The target is protein-L-isoaspartate(D-aspartate) O-methyltransferase from Dikarya.

Target sequence: MAWQCSGKSNYQLIENLFTCNLIKSERVRNAMLKVDRAHYSPSNPYNDSPQSIGFAATISAPHMHAHACEYLLPFLHPGARVLDIGCGSGYLSHVFAELITDAPASDGCVIGIDHIQGLVDMSLRNLAKSDEGRKLVESGKIKIVKGDGRKGWAEVDHTMPFMLAPLQQ

Starting minibinder sequence: MEWVVVIHGVRKRDIEDVKRMAKQLFKDFGIKVEQIPVEKSEGDEPIVIFVVDDPYGQMPNMFKYLR

Predicted structure:
Amino acid sequence: MAWQCSGKSNYQLIENLFTCNLIKSERVRNAMLKVDRAHYSPSNPYNDSPQSIGFAATISAPHMHAHACEYLLPFLHPGARVLDIGCGSGYLSHVFAELITDAPASDGCVIGIDHIQGLVDMSLRNLAKSDEGRKLVESGKIKIVKGDGRKGWAEVDHTMPFMLAPLQQ
Amino acid sequence: MEWVVVIHGVRKRDIEDVKRMAKQLFKDFGIKVEQIPVEKSEGDEPIVIFVVDDPYGQMPNMFKYLR
């Protein structure tokens, strides 16, 4: 079955998804190759299945992420603006950001929102595990904020604690 | 200005309520839904997807209202 595209590494996982035609485009393939699932999933990161990430939350299966990206691809052009509500581990937010920064002069962004402080903190730690993630956060191409999904704050001018506790309230 | 809105963590039984509430919120701020909302559901974790047009730049105001 095509959804059984597990691998032994991020490279092998993504290539298996591509061979199985769950990833159909080079853009999605290249973006998912840049985002190491092991940075976002604490266990069994390259199994093509959902995994627990704590806080009673899960990271969706790789094939579900591929399906979402392929469906959204016509709208995920350079300069797109994405609001990702319930961003969890930050994985899909990062993949979206890789897709929309394909052009250097793009002014698009991804804003990830989760109402659980632990997940906001986790997603920021996960993004910091790679050069790509750190650059996206530093440039403002990806922002992770705590908030109700219907009451989220897309850009906050005064809530960022400087170093000690980003969203401890 | 076009936004893609992705909503995770929605239980299957809540999908229609989430769609209705999101549509009303967009309407209240003059944000126009361009595509019929799509849910992606293979198993237990559906996501709800909107593509919207925000011609008057109201997305930031909508977010302020929700705070």

All structures and binding effects here are computed rather than measured, and they may be mistaken.

The V4D variant of the binder is predicted to lose affinity. V4, in the binder's first strand, lies against target L72 and F75 and forms backbone hydrogen bonds with target R81 and L83. Aspartate keeps these contacts, but the pose shifts. The likely cost is a carboxylate drawn out of water into a nonpolar patch. The starting design remains the current lead.

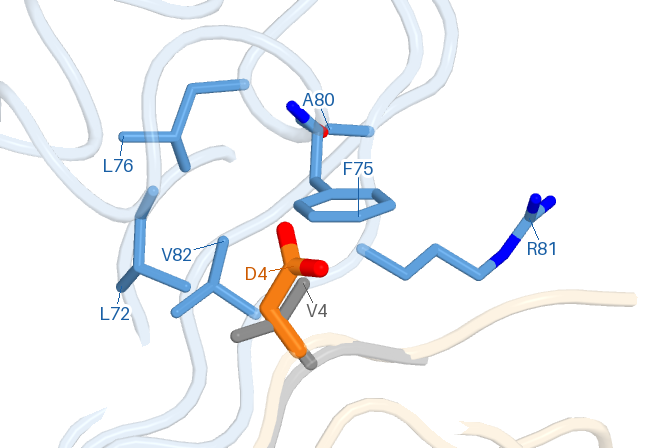
V4D, with the old side chain in gray, the new one in orange, and target residues including L72, F75 and R81 in blue. Throughout, dashed lines are the polar contacts of just the one model drawn; the text follows the consensus of the predictions, so the two can differ.

Against the current lead, V4E/V5L likely loses on binding by a wide margin. The candidate cannot be placed reliably on the target, so its contacts are unknown. Glutamate would again bring charge to target L72 and F75, while leucine might crowd target L83, where binder V5 rests. The two effects cannot be separated, and neither substitution is kept.

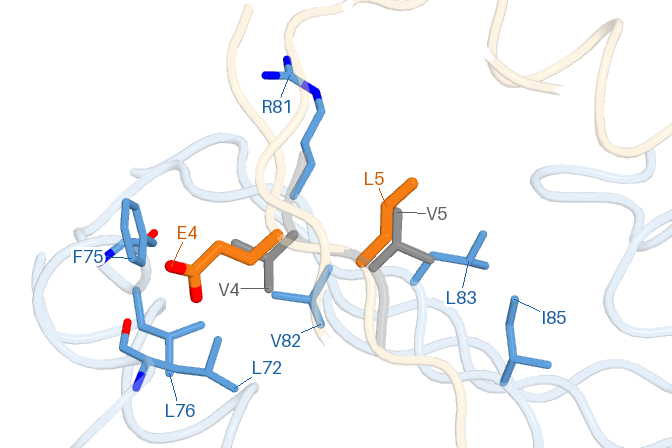
V4E/V5L laid onto the earlier design's pose, near target L72, F75, L83 and I85.

The M1T/V6R form is modelled to grip the target far less tightly and is set aside. Threonine retains the contact of binder M1 with target R81. Arginine preserves the backbone bonds from position 6 to target L83 and I85, still meets target F96, and adds a salt bridge to target D84 in a shifted pose. A new salt bridge is no guarantee of improvement: fitting a long, charged chain into this mostly nonpolar site may cost more than it returns, though M1T could also contribute.

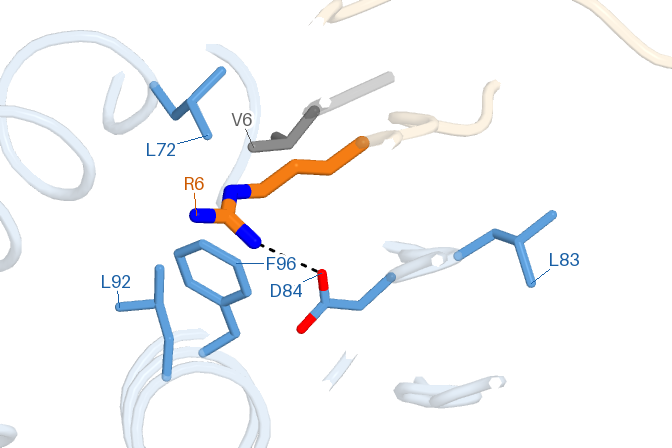
V6R among target L72, L83, D84, L92 and F96.

The V6F/H8V variant suffers a large loss of predicted affinity and is dropped. No dependable pose emerges. Phenylalanine may be too large for the space beside target F96, and valine cannot make the side-chain hydrogen bond that binder H8, just past the first strand, offers target D84. Either change could be responsible.

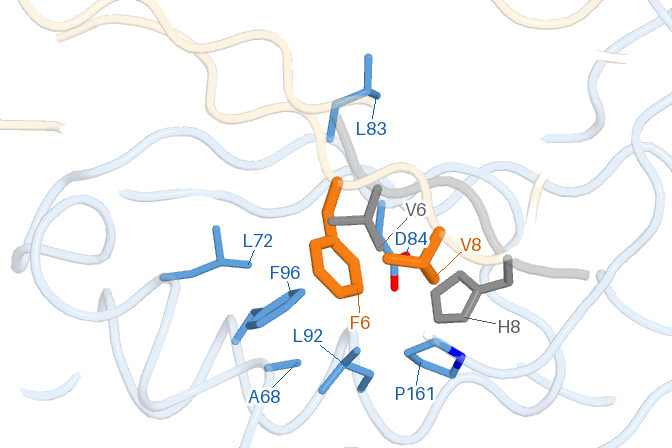
V6F/H8V with target L72, L83, D84, F96 and P161.

Compared with the current lead, E39V is expected to win on binding. E39, in the binder's second strand, has no lasting contact with the target, whereas valine settles against H67 and A68 on a target helix. A small nonpolar side chain that favors strands plausibly suits this surface better than a carboxylate. As the pose adjusts, binder I36 meets target Y71, binder I47 meets target M64, and binder S41 hydrogen-bonds to target H63. This candidate becomes the current lead.

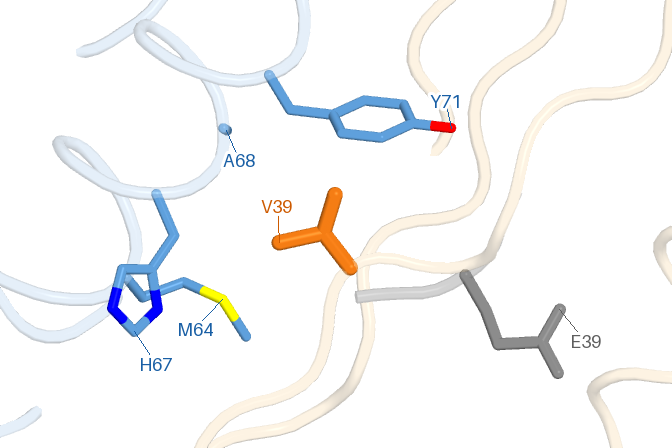
E39V, with the old binder laid onto the new pose, beside target M64, H67, A68 and Y71.

The V4A form is predicted to hold the target about as tightly as the current lead. Alanine keeps the backbone bonds and the contact with target L72 but no longer reaches target F75. Elsewhere, binder V39 picks up target Y71 and binder I49 picks up target A68, which may compensate. Position 4 appears to accept a smaller side chain more readily than a charged one. The lead keeps V4.

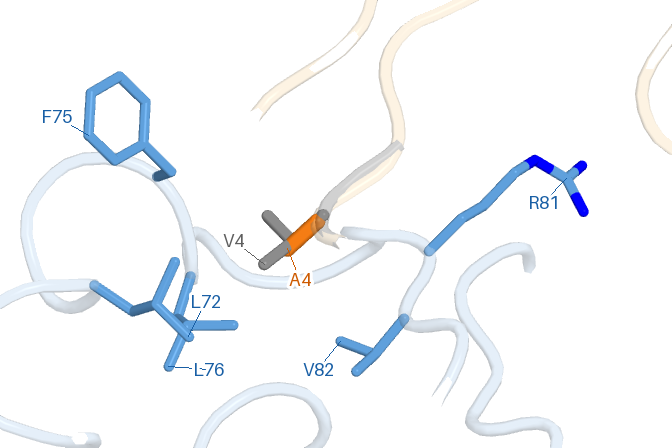
V4A beside target L72, F75, L76, R81 and V82.

The D17L/F63I variant gains predicted affinity. In the binder's first helix, D17 has no stable partner, while leucine reaches target M160. In the second helix, F63 touches target I111, while isoleucine engages both I111 and L83 on the target's sheet. Each change adds nonpolar packing, so neither can take the credit alone. Binder Q35 also gains target F75, and binder I36 leaves target Y71. Both substitutions enter the current lead.

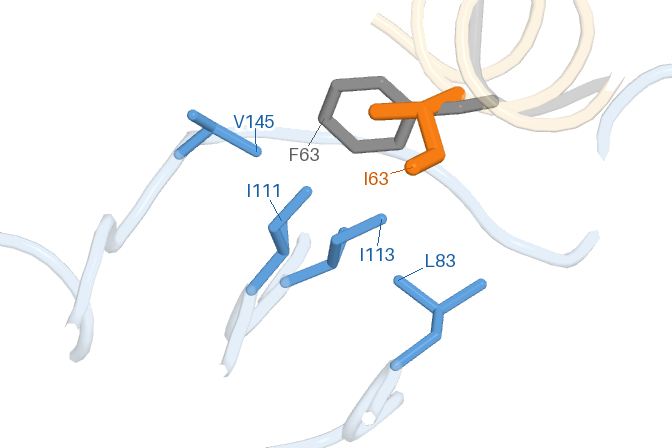
F63I with target L83, I111, I113 and V145.

Against the current lead, V6W/M59H likely loses heavily on binding. The candidate has no trustworthy pose to inspect. Tryptophan probably overfills the valine's site beside target F96, in keeping with the other candidates carrying large residues at position 6. Binder M59, in the second helix, only grazes target L83, but a penalty from histidine cannot be excluded. Neither change is retained.

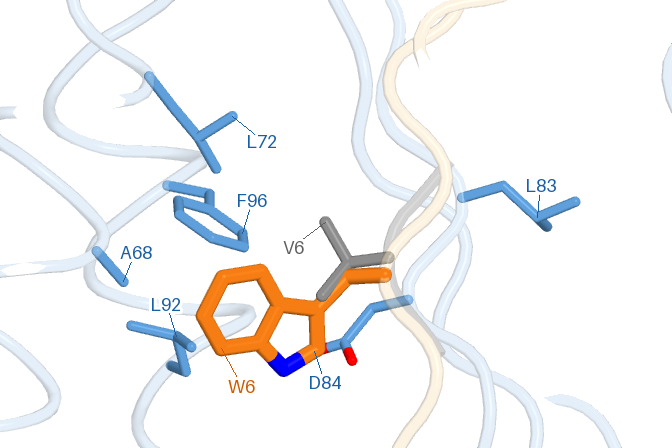
V6W among target A68, L72, L83, L92 and F96.

The I49Y form has about the same modelled grip as the current lead. I49, in the binder's third strand, rests on target L72. Tyrosine spreads across target H67, A68, Y71 and L72, hydrogen-bonding to H67 and the backbone of A68. The pose moves, however, and among other exchanges binder V39 loses target H67 and binder S41 loses its bond to target H63. Gains and losses seem to cancel, and I49 stays.

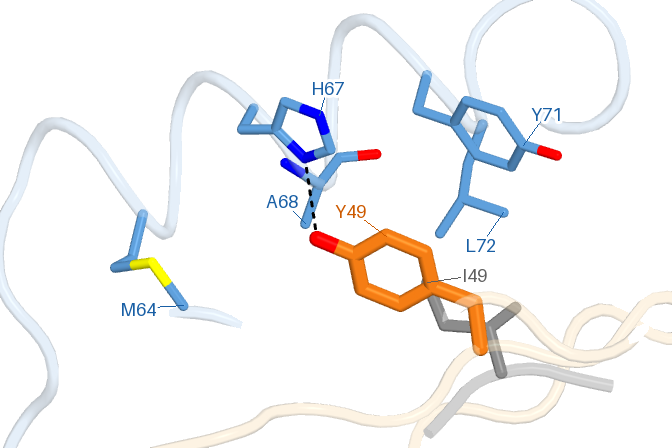
I49Y alongside target M64, H67, A68, Y71 and L72.

The V6T/D14V variant roughly keeps its predicted affinity. Threonine preserves the backbone pairing and the contact with target F96, and adds a hydrogen bond to target D84. Its shape closely resembles valine's, which probably explains the tolerance. Position 14, in the binder's first helix, merely trades a faint contact with target M160 for one with target V156, while binder L66 parts from target D148 and G149. The lead is unchanged.

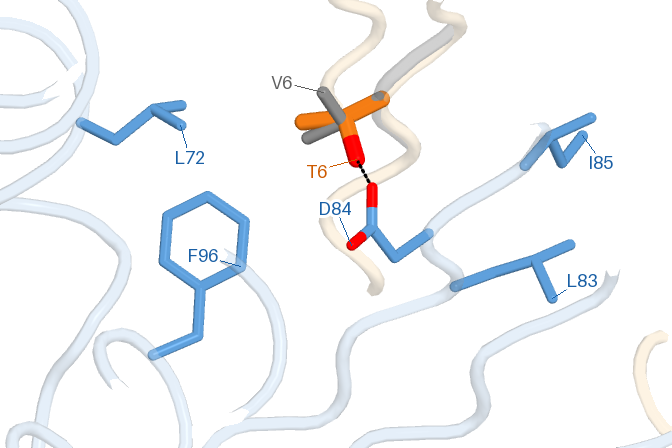
V6T near target L83, D84, I85 and F96.

Set against the current lead, I47F likely ties on binding. I47, in the binder's third strand, contacts target M64. Phenylalanine extends this to target S60, H65, A68 and L92, with a shift in pose. The broader contact brings no clear predicted benefit, for reasons the structure does not reveal. I47 is retained.

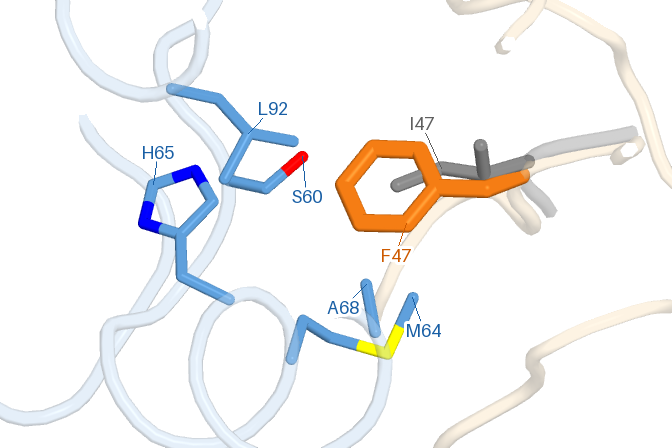
I47F among target S60, M64, H65, A68 and L92.

The E2D form is computed to grip about as firmly as the current lead. Binder E2, in the first strand, only brushes target F75, H77 and R81, and the shorter aspartate brushes R81 alone. Keeping the charge at such a peripheral site would be expected to matter little. Binder L66 again loses target D148 and G149 without evident cost. The lead keeps E2.

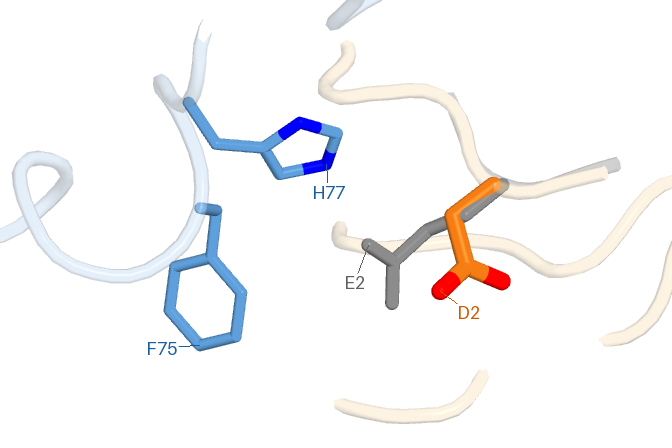
E2D beside target F75 and H77.

The V4K/G9E variant is predicted to lose affinity and is not carried forward. Lysine keeps the backbone bonds and target F75, and hydrogen-bonds to target H77, but gives up target L72. Nearby, binder W3 loses target L83 and binder V6 loses target F96, although other contacts form. Glutamate, replacing a binder loop glycine with no regular partner, only skims target S60. The result fits a dislike of either charge at position 4, though losing glycine's flexibility may also matter.

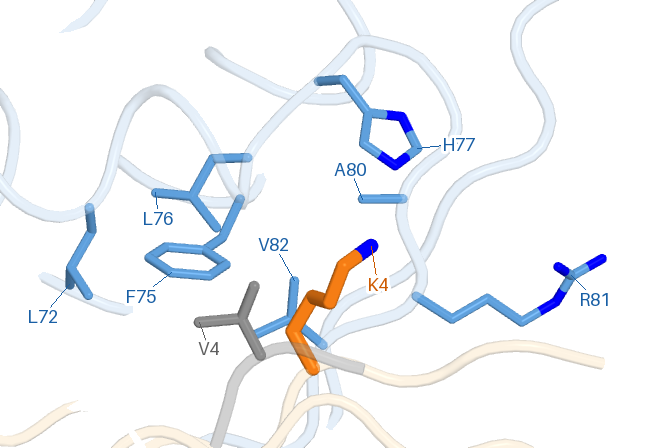
V4K with target L72, F75, H77 and R81.

Against the current lead, Q35M is expected to draw level on binding. Both side chains lean on target F75 from the binder's second strand, which suggests that the amide is unnecessary for this contact. Elsewhere, binder H8 gains target Q169, while binder S41 and D44 lose their hydrogen bonds to target H63 and A61, respectively. Q35 stays.

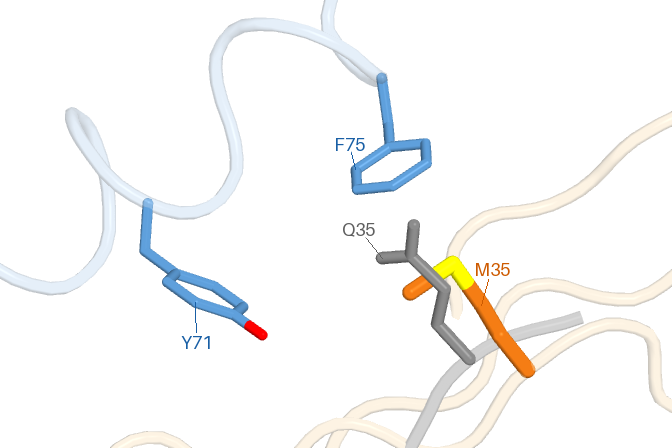
Q35M beside target Y71 and F75.

The I63A form is modelled to hold the target less tightly. Isoleucine sits against target L83 and I111, whereas alanine scarcely reaches target L83 and I113. The pose shifts, and binder Y65 loses its packing and backbone hydrogen bond with target K151. This single substitution suggests that position 63 needs enough nonpolar bulk to seat the helix on the target's sheet. The lead retains I63.

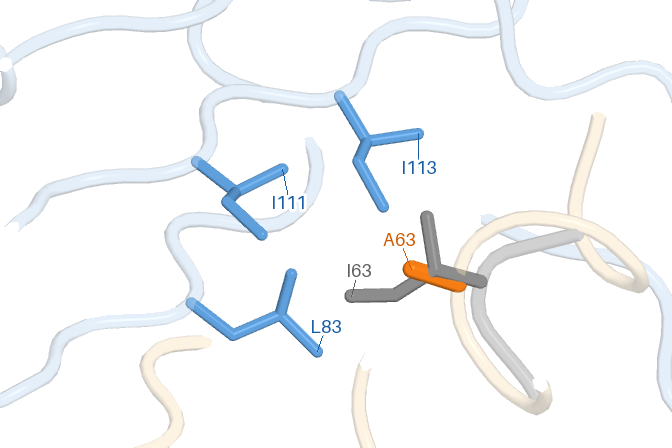
I63A near target L83, I111 and I113.

The P37G/R67Q variant is predicted to gain affinity. Glycine, in the binder's second strand, gives up most of proline's contact with target Y71, and glutamine at the binder's C-terminus meets target V145 as arginine does. These local contacts do not explain the gain. Removing proline may let the strand settle, since binder V39 now reaches target M64, binder I49 reaches target Y71, and binder V4 reaches target V82. Removing the arginine's charge could also help. Both substitutions are carried forward.

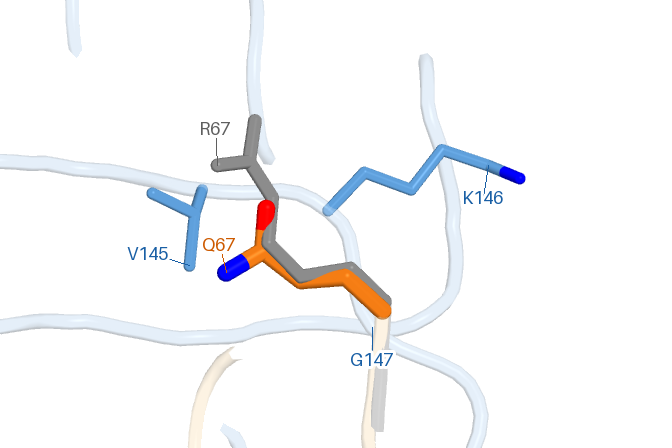
R67Q with target V145, K146 and G147.

The best design overall carries D17L/P37G/E39V/F63I/R67Q. It is predicted to bind far better than the start, with a confidently modelled interface.

Final sequence: MEWVVVIHGVRKRDIELVKRMAKQLFKDFGIKVEQIGVVKSEGDEPIVIFVVDDPYGQMPNMIKYLQ

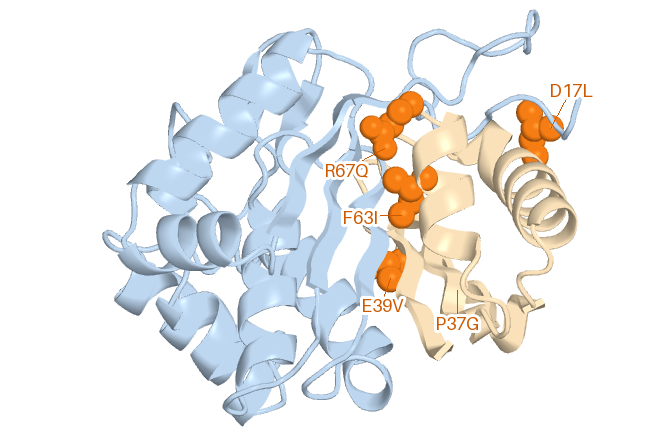
The final complex, with the target in pale blue, the binder in pale orange, and side chains that differ from the start as orange spheres.

The predictions favor a binder that extends the target's sheet, with binder positions 4, 6 and 8 making backbone hydrogen bonds to target R81, L83 and I85. Nonpolar binder residues W3, V5 and I7 cover that target strand, and binder H8 supplies a hydrogen bond to target D84. Binder position 4 suits a small nonpolar residue, valine or alanine, and position 6 suits a compact branched one, valine or threonine.

On one side of this pairing, the predictions favor valine over glutamate at binder position 39, against the target helix bearing M64 and H67. Binder I47, I49 and V51 continue the packing along that helix, where aromatic residues at 47 or 49 are tolerated without clear benefit. On the other side, they favor isoleucine at binder position 63, against target L83 and I111. Binder L17 is supported only together with I63, and G37 and Q67 only as a pair.

The features to avoid in the binder, by these predictions, are charge at position 4, large side chains at position 6 (though these appear only alongside other substitutions), and a side chain at position 63 too short to reach the target's sheet.